# Side-chain changes in a minibinder against a DUF6197 family protein

The target was a DUF6197 family protein from Streptomyces.

Target sequence: MTTVSPEQTASILTASADYIETHGWHQGSLRNPNGAVCAMGAITTIAPPDANRQTSAAERVALAALARYLDLKPEPGDTSPIAMNPGLLVSAWNDDAEDADQVITAMRHTAKDLLGGAQ

Starting binder sequence: MSEEELEARLEAIEKRAKSYQEAVKAGNESEDDRERSEEYIGALKIYIPIVKKRLKEVREANQ

This is the structural model for those sequences.
């Protein structure tokens, strides 16, 4: 089965928030030399790749869920498919955030929303 | 979009592409981090020419 469940997605986002809280928050790239990560870097770390597509799908679904919860949109009038890429949207949002708490809270609230909708 | 909005967008995405490229060149990332960074850089490299074309069209329309 290649379907990614809301529970798996919520688990990834919760662990990603915990990872940022523990290791530090970073902007401008996935990870700095001290091990701090941006939102995408945390998700990439928590949903570690193996050779199969299921791991890759889990990362993509988590990024998309976060982007959807935050209502991240391309600029008005931008219809290019690349502008809808969840990694682009989340990374831009991360680098515009004021502090780590904005990112950590968003991930935890997205996870709660995913689990609450399952009830 | 206005000329100013497109200029700001282009500057932002070029800065982010450069920042990610510098992190990759530094060589401190794991293989997974590097692959993900390269994918993101690739997406930015597709997007940058699109924004540049739009900016050129707006500037010419304003002549």
């Amino acid at each position: 089965m290649t379907t990614v469940s809301p529970e798996q997605t919520a688990s990834i986002l919760t662990a990603s928030a915990d990872y940022i809280e523990t290791h530090g928050w970073h902007q401008g790239s996935l990870r700095n030399p001290n091990g701090a990560v941006c939102a995408m870097g945390a998700i990439t770390t928590i949903a570690p790749p193996d050779a199969n597509r299921q791991t890759s799908a889990a990362e993509r679904v988590a990024l998309a869920a976060l982007a959807r919860y935050l209502d991240l949109k391309p600029e008005p009038g931008d219809t290019s498919p690349i502008a809808m890429n969840p990694g682009l949207l989340v990374s831009a949002w991360n680098d515009d955030a004021e502090d780590a708490d904005q990112v950590i809270t968003a991930m935890r609230h997205t996870a709660k929303d995913l689990l609450g909708g399952a009830q | 979009m206005s000329e100013e909005e497109l200029e700001a967008r282009l500057e932002a995405i070029e800065k982010r592409a450069k920042s990610y490229q510098e992190a990759v060149k530094a060589g401190n990332e794991s293989e997974d981090d590097r692959e993900r960074s390269e994918e993101y850089i690739g997406a930015l490299k597709i997007y940058i020419p699109i924004v540049k074309k739009r900016l050129k069209e707006v500037r010419e329309a304003n002549q």

All structures and effects on binding described here came from computation, not from measurement.

## Glutamate in place of Asp33

With glutamate in place of Asp33, in the binder's second helix, predicted affinity rose. Aspartate had packed against target Leu30 and formed a salt bridge with target Arg31. Glutamate kept both contacts and also packed against Arg31, probably because its extra methylene gave the same charge more reach. This variant became the current lead.

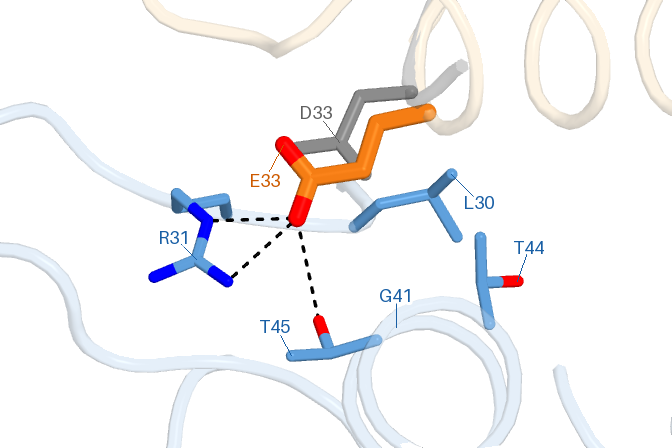
Glutamate (orange) in place of binder Asp33 (gray), with target Leu30, Arg31, Thr44 and Thr45 in blue. Each close-up shows one of several predicted models, with close polar atoms joined by dashes; the text follows the consensus of the predictions, so the two can differ.

## Lysine in place of Ala23

Lysine in place of Ala23, in the first helix, sent computed binding sharply down. Alanine had only grazed target Ser29, and with lysine the binder could not be placed reliably. A long, positive side chain may have been hard to accommodate near target Arg31.

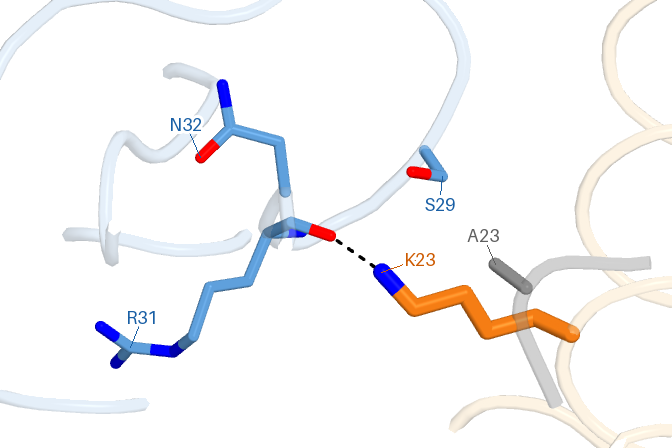
Lysine in place of binder Ala23, beside target Ser29, Arg31 and Asn32.

## Tyrosine in place of Glu33

The variant with tyrosine in place of Glu33 was expected to be a much weaker binder than the current lead. It gave no trustworthy model of the complex. Glutamate had lain against target Leu30 and paired with Arg31, and a bulky, neutral ring presumably could not replace that charge pairing.

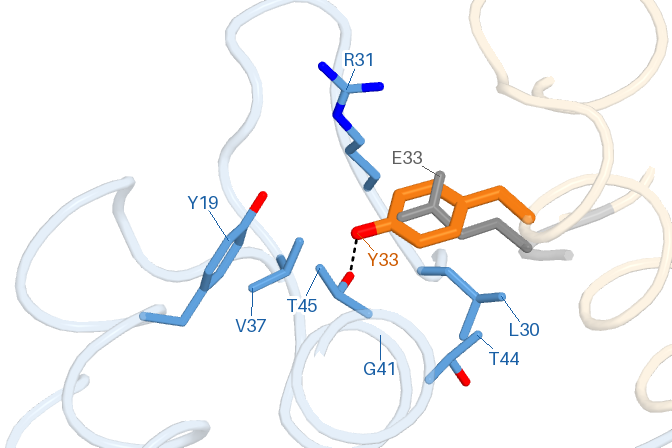
Tyrosine in place of binder Glu33, among target Leu30, Arg31, Val37 and Thr44.

## Tyrosine in place of Asp32

Tyrosine in place of Asp32, in the second helix, left predicted affinity about the same. A salt bridge to target Arg53 gave way to packing against target Thr44 and Pro49 and a hydrogen bond to Glu59. Meanwhile, binder Arg36 lost its packing and salt bridge with that glutamate, and binder Glu33 lost contact with target Leu30. Gains and losses may have cancelled, and the change was not kept.

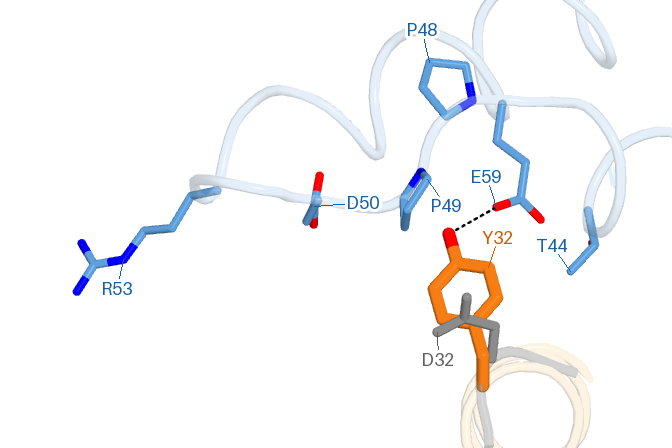
Tyrosine in place of binder Asp32, with target Thr44, Pro49, Arg53 and Glu59.

## Leucine in place of Ile46

Computed binding hardly moved with leucine in place of Ile46, further along the second helix. Both side chains rested against target Ile82, although binder Ala43 lost its contact there. The hydrophobic patch seemed to accept either shape, and the current lead kept isoleucine.

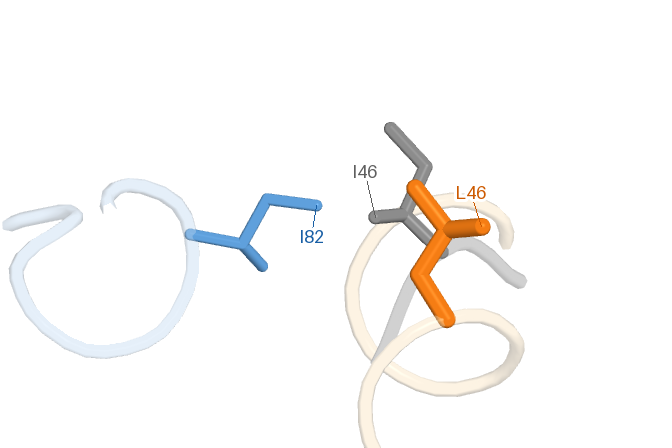
Leucine in place of binder Ile46, next to target Ile82.

## Serine in place of Tyr40

Serine in place of Tyr40, in the second helix, was predicted to destabilize the complex. The ring had covered target Met40, Leu88 and Ser91, whereas serine scarcely reached Met40. Binder Tyr20 gained a hydrogen bond to target Ser91 and binder Glu35 met target Gln54, but these apparently did not make up for the lost packing.

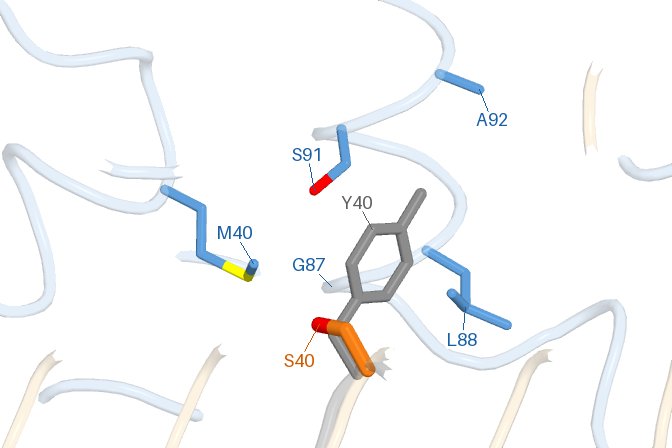
Serine in place of binder Tyr40, facing target Met40, Leu88 and Ser91.

## Histidine in place of Tyr20

Predicted affinity fell with histidine in place of Tyr20, in the first helix. Tyrosine had lain along the target loop at Gly28, Ser29 and Leu30, and histidine no longer reached Gly28. The smaller, more polar ring probably covered this loop less well.

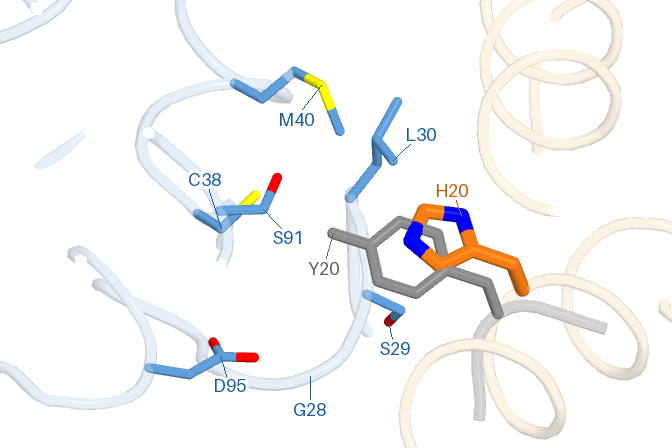
Histidine in place of binder Tyr20, with target Gly28, Ser29, Leu30 and Asp95.

## Leucine in place of Glu31

Leucine in place of Glu31, early in the second helix, made little difference to computed binding and was not adopted. Packing against target Arg53 survived while the salt bridge to it disappeared, suggesting that this charge pair added little net benefit.

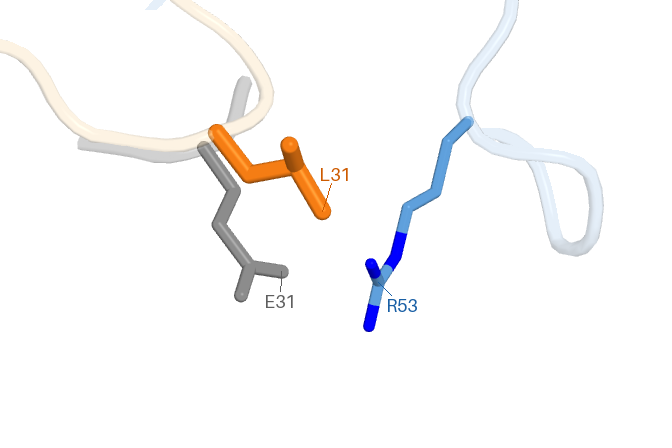
Leucine in place of binder Glu31, beside target Arg53.

## Valine in place of Glu29

Valine in place of Glu29, in the loop between the binder's helices, was expected to make a weaker binder. Glutamate had brushed target Ser29, Leu30 and Arg31, and valine made no consistent contact. Binder Glu31 also lost its salt bridge to target Arg53, and binder Ile46 its packing against target Ile82. The faint direct contacts did not explain the result, so an effect on loop shape was one possibility.

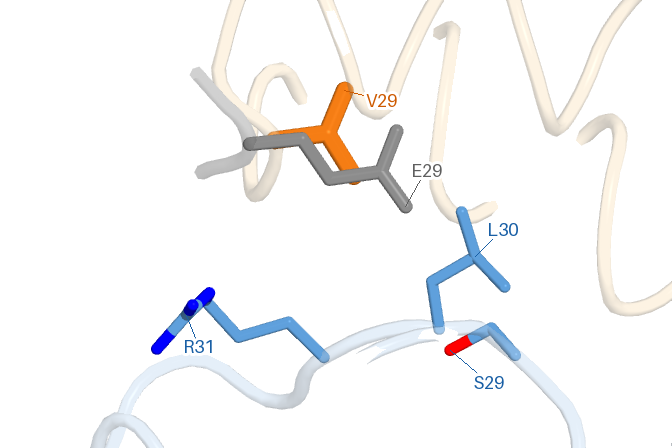
Valine in place of binder Glu29, near target Ser29, Leu30 and Arg31.

## Arginine in place of Tyr40

With arginine in place of Tyr40, predicted affinity fell steeply. No dependable binding arrangement emerged, so its contacts could not be assessed. A flexible, charged side chain was probably a poor substitute for a ring on the largely nonpolar surface formed by target Met40, Leu88 and Ser91.

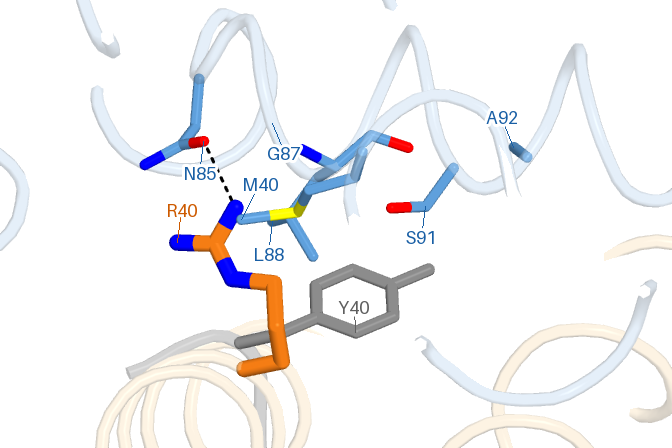
Arginine in place of binder Tyr40, with target Met40, Leu88, Ser91 and Ala92.

## Valine in place of Glu35

Valine in place of Glu35, in the second helix, was predicted to leave the complex about as stable as before. Glutamate had only skimmed target Arg53 and Gln54, and valine found no lasting partner, so there was apparently little to lose. The current lead stayed as it was.

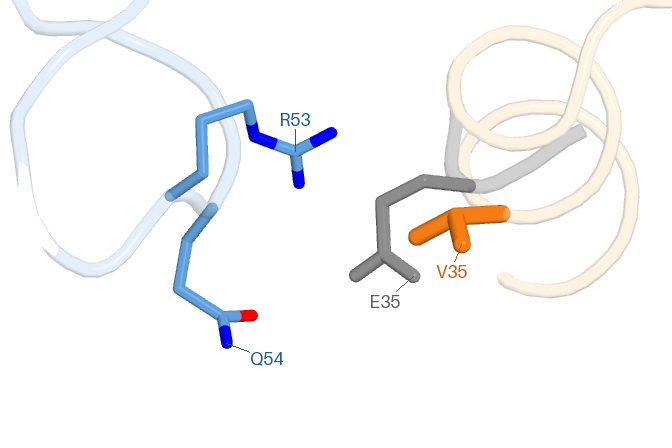
Valine in place of binder Glu35, near target Arg53 and Gln54.

## Tyrosine in place of Asn28

Computed binding went up with tyrosine in place of Asn28, in the binder's connecting loop. Asparagine had packed only against target Pro33. Tyrosine lay against both Asn32 and Pro33 and formed a hydrogen bond to the backbone of target Arg31. This broader hold seemed to outweigh the loss of the salt bridge between binder Glu31 and target Arg53. The variant, carrying Tyr28 and Glu33, became the current lead.

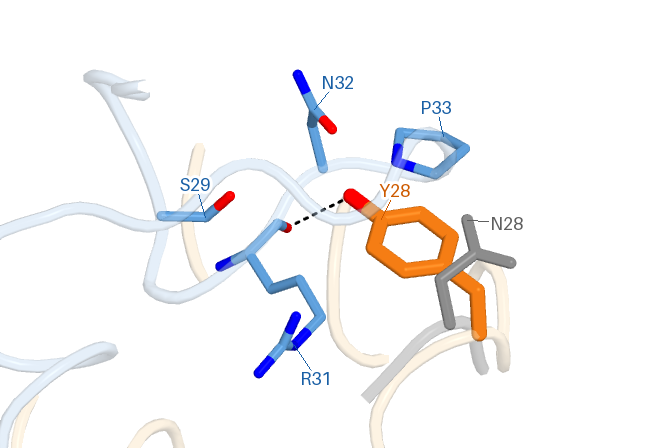
Tyrosine in place of binder Asn28, alongside target Arg31, Asn32 and Pro33.

## Aspartate in place of Tyr40

Aspartate in place of Tyr40 lowered predicted affinity. Packing against target Met40, Leu88 and Ser91 dwindled to glancing contact with the first two, probably because a short, charged group could not cover that surface. Binder Ser19 and Tyr20 also lost their hold on target Gly28, while binder Arg16 shifted from target Ala92 to Gly28 and Ser91.

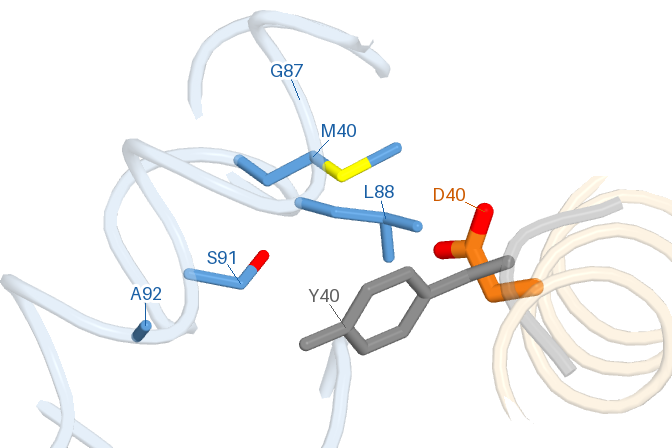
Aspartate in place of binder Tyr40, facing target Met40, Leu88 and Ser91.

## Aspartate in place of Glu29

Putting aspartate in place of Glu29 was predicted to destabilize the complex. Light contact with target Leu30 and Arg31 shrank to Arg31 alone, and the neighboring binder Tyr28 lost its hydrogen bond to that residue's backbone. Together with the valine result, this suggested that the loop favored glutamate's length and flexibility, and that charge alone was not enough.

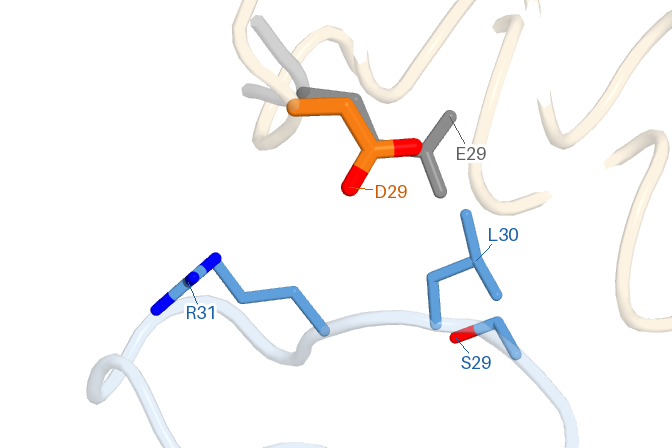
Aspartate in place of binder Glu29, near target Ser29, Leu30 and Arg31.

## Tryptophan in place of Glu33

Computed binding dropped far below that of the current lead with tryptophan in place of Glu33. The binder's position on the target became uncertain. As with tyrosine, the likely cause was added bulk combined with removal of the acid that had paired with target Arg31.

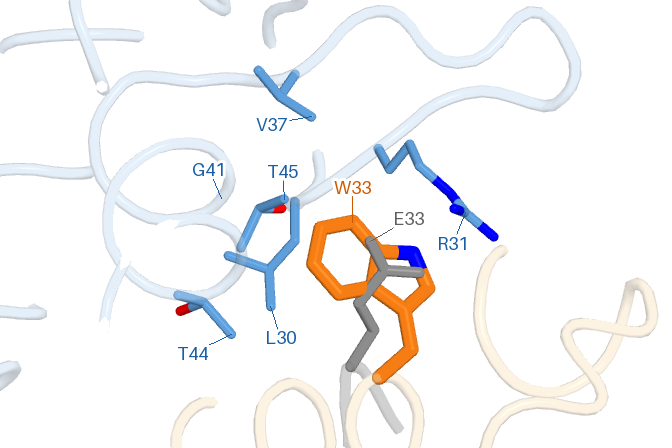
Tryptophan in place of binder Glu33, among target Leu30, Arg31, Val37 and Thr44.

## Lysine in place of Glu33

Lysine in place of Glu33 was expected to give a far weaker binder. The complex could not be modelled with confidence. Reversing the charge would turn attraction to target Arg31 into repulsion, which fitted the idea that this position needed an acid.

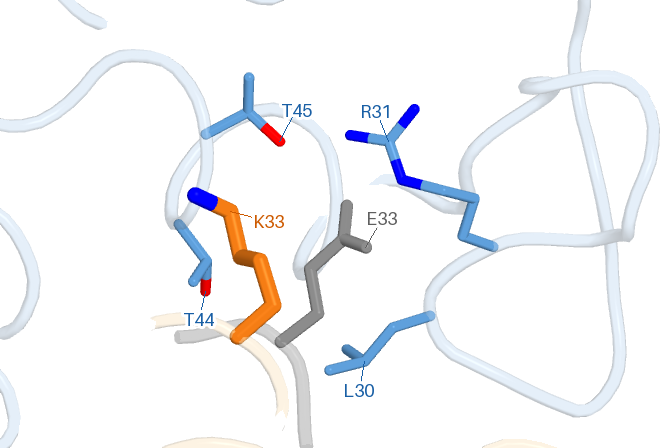
Lysine in place of binder Glu33, with target Leu30, Arg31, Thr44 and Thr45.

## Tryptophan in place of Tyr47

With tryptophan in place of Tyr47, in the second helix, predicted affinity rose markedly. Tyrosine had packed against target Asp78, Ile82 and Ala83 and hydrogen-bonded to Asp78. Tryptophan kept both interactions with Asp78, but its other packing partners became target Glu75 and Ala92.

Contacts shifted elsewhere too. Binder Arg9 and Arg16 gained salt bridges to target Asp96, and Arg16 bonded to the backbone of target Asp95. Binder Met1 and Arg9 stopped packing against target Glu75, as did binder Arg16 against target Ala92. The larger ring, still able to donate a hydrogen bond, may have reseated the binder so that its arginines better met the target's acids. The change joined Tyr28 and Glu33 in the current lead.

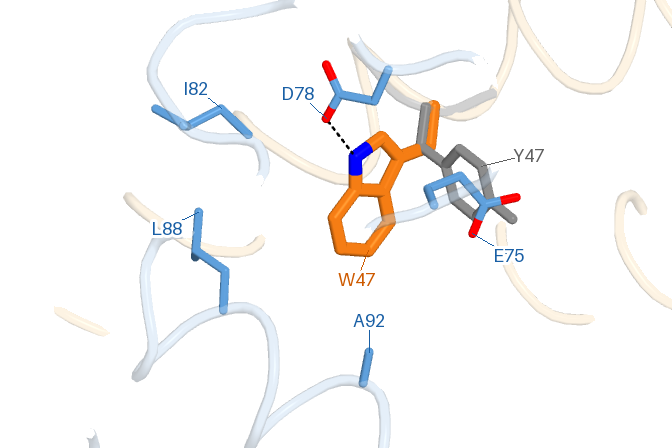
Tryptophan in place of binder Tyr47, with the earlier binder overlaid on the new pose beside target Glu75, Asp78, Ile82 and Ala92.

## Phenylalanine in place of Tyr28

Phenylalanine in place of Tyr28 was predicted to destabilize the complex severely. The ring packed against target Arg31, Asn32 and Pro33, but without the hydroxyl it made no hydrogen bond to the Arg31 backbone. Binder Arg16 traded its bond to the backbone of target Asp95 for a salt bridge, and binder Trp47 and Ile50 lost packing against target Asp78 and Gly77, respectively. The hydroxyl may therefore have helped position the whole binder.

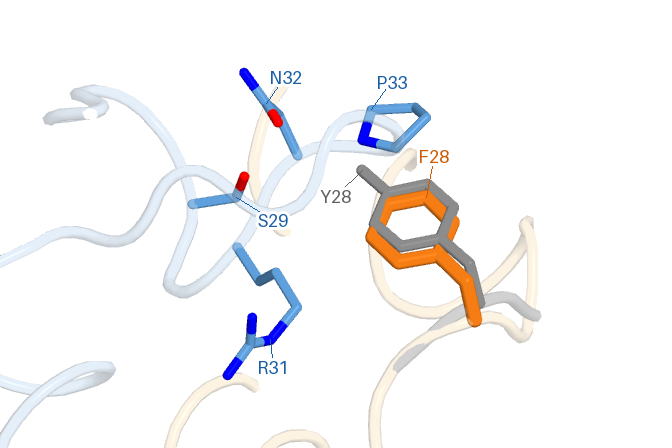
Phenylalanine in place of binder Tyr28, alongside target Arg31, Asn32 and Pro33.

## Glutamine in place of Arg16

Computed binding went down a long way with glutamine in place of Arg16, in the first helix. Arginine had packed against target Asp95, bonded to its backbone and formed a salt bridge with Asp96. Glutamine offered only a hydrogen bond to Asp95. Binder Arg9 also lost target Asp96, and binder Tyr20 lost target Asp95. New contacts, including salt bridges from binder Arg9 to target Asp78 and from binder Glu31 to target Arg53, did not compensate. The adjacent aspartates appeared to need a long, positive partner.

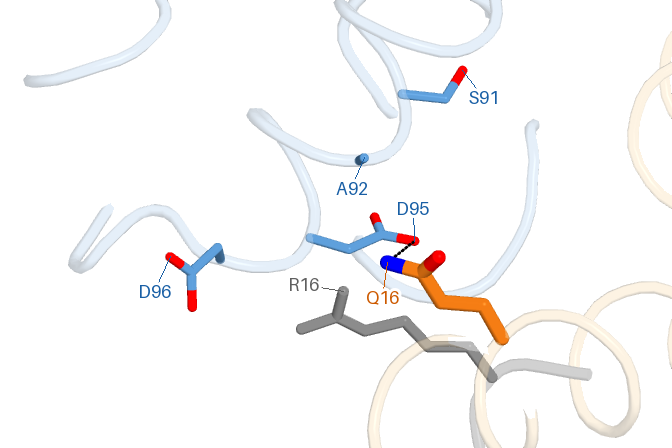
Glutamine in place of binder Arg16, facing target Ser91, Ala92, Asp95 and Asp96.

## The design with Tyr28, Glu33 and Trp47

The best design overall carried tyrosine in place of Asn28, glutamate in place of Asp33 and tryptophan in place of Tyr47. It was expected to be a much stronger binder than the starting design, and its interface was predicted with confidence.

Final binder sequence: MSEEELEARLEAIEKRAKSYQEAVKAGYESEDERERSEEYIGALKIWIPIVKKRLKEVREANQ

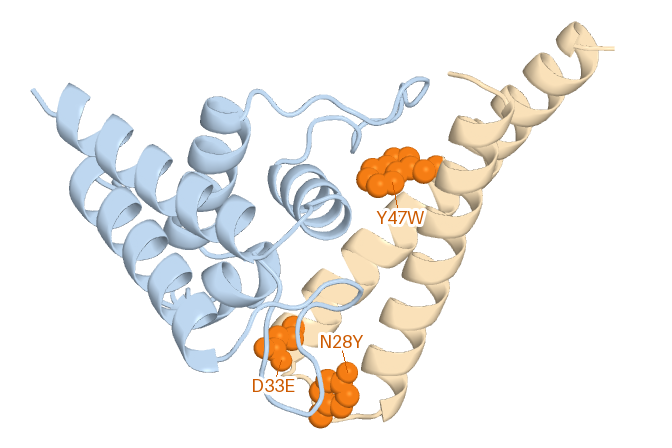
The whole final complex, with the target in pale blue, the binder in pale orange and the side chains that differ from the start as orange spheres.

## What the predictions favored for this target

Along the target loop from Gly28 to Pro33, the predictions favored an acid and two tyrosines. Binder position 33 called for a negative partner for target Arg31, with glutamate ahead of aspartate and aromatic or positive replacements far behind. Position 28 did best with tyrosine, whose ring packed against the loop while its hydroxyl reached the backbone. At position 20, tyrosine was preferred to histidine.

Against target Met40, Leu88 and Ser91, the predictions favored keeping the aromatic binder Tyr40 and avoiding small or charged substitutes. At binder position 47 they favored tryptophan, which combined broad packing with a hydrogen bond to target Asp78. Target Asp95 and Asp96 were better matched by arginine than by glutamine at binder position 16. Binder Arg9, Arg36 and Arg54 also paired with target acids, although none was varied.

Binder positions 31, 32, 35 and 46 each tolerated the one substitute tried, without predicted gain. Sparse contact did not always mean freedom to change, however. Binder Ala23 and Glu29 hardly met the target, yet the predictions argued against lysine at position 23 and against valine or aspartate at position 29.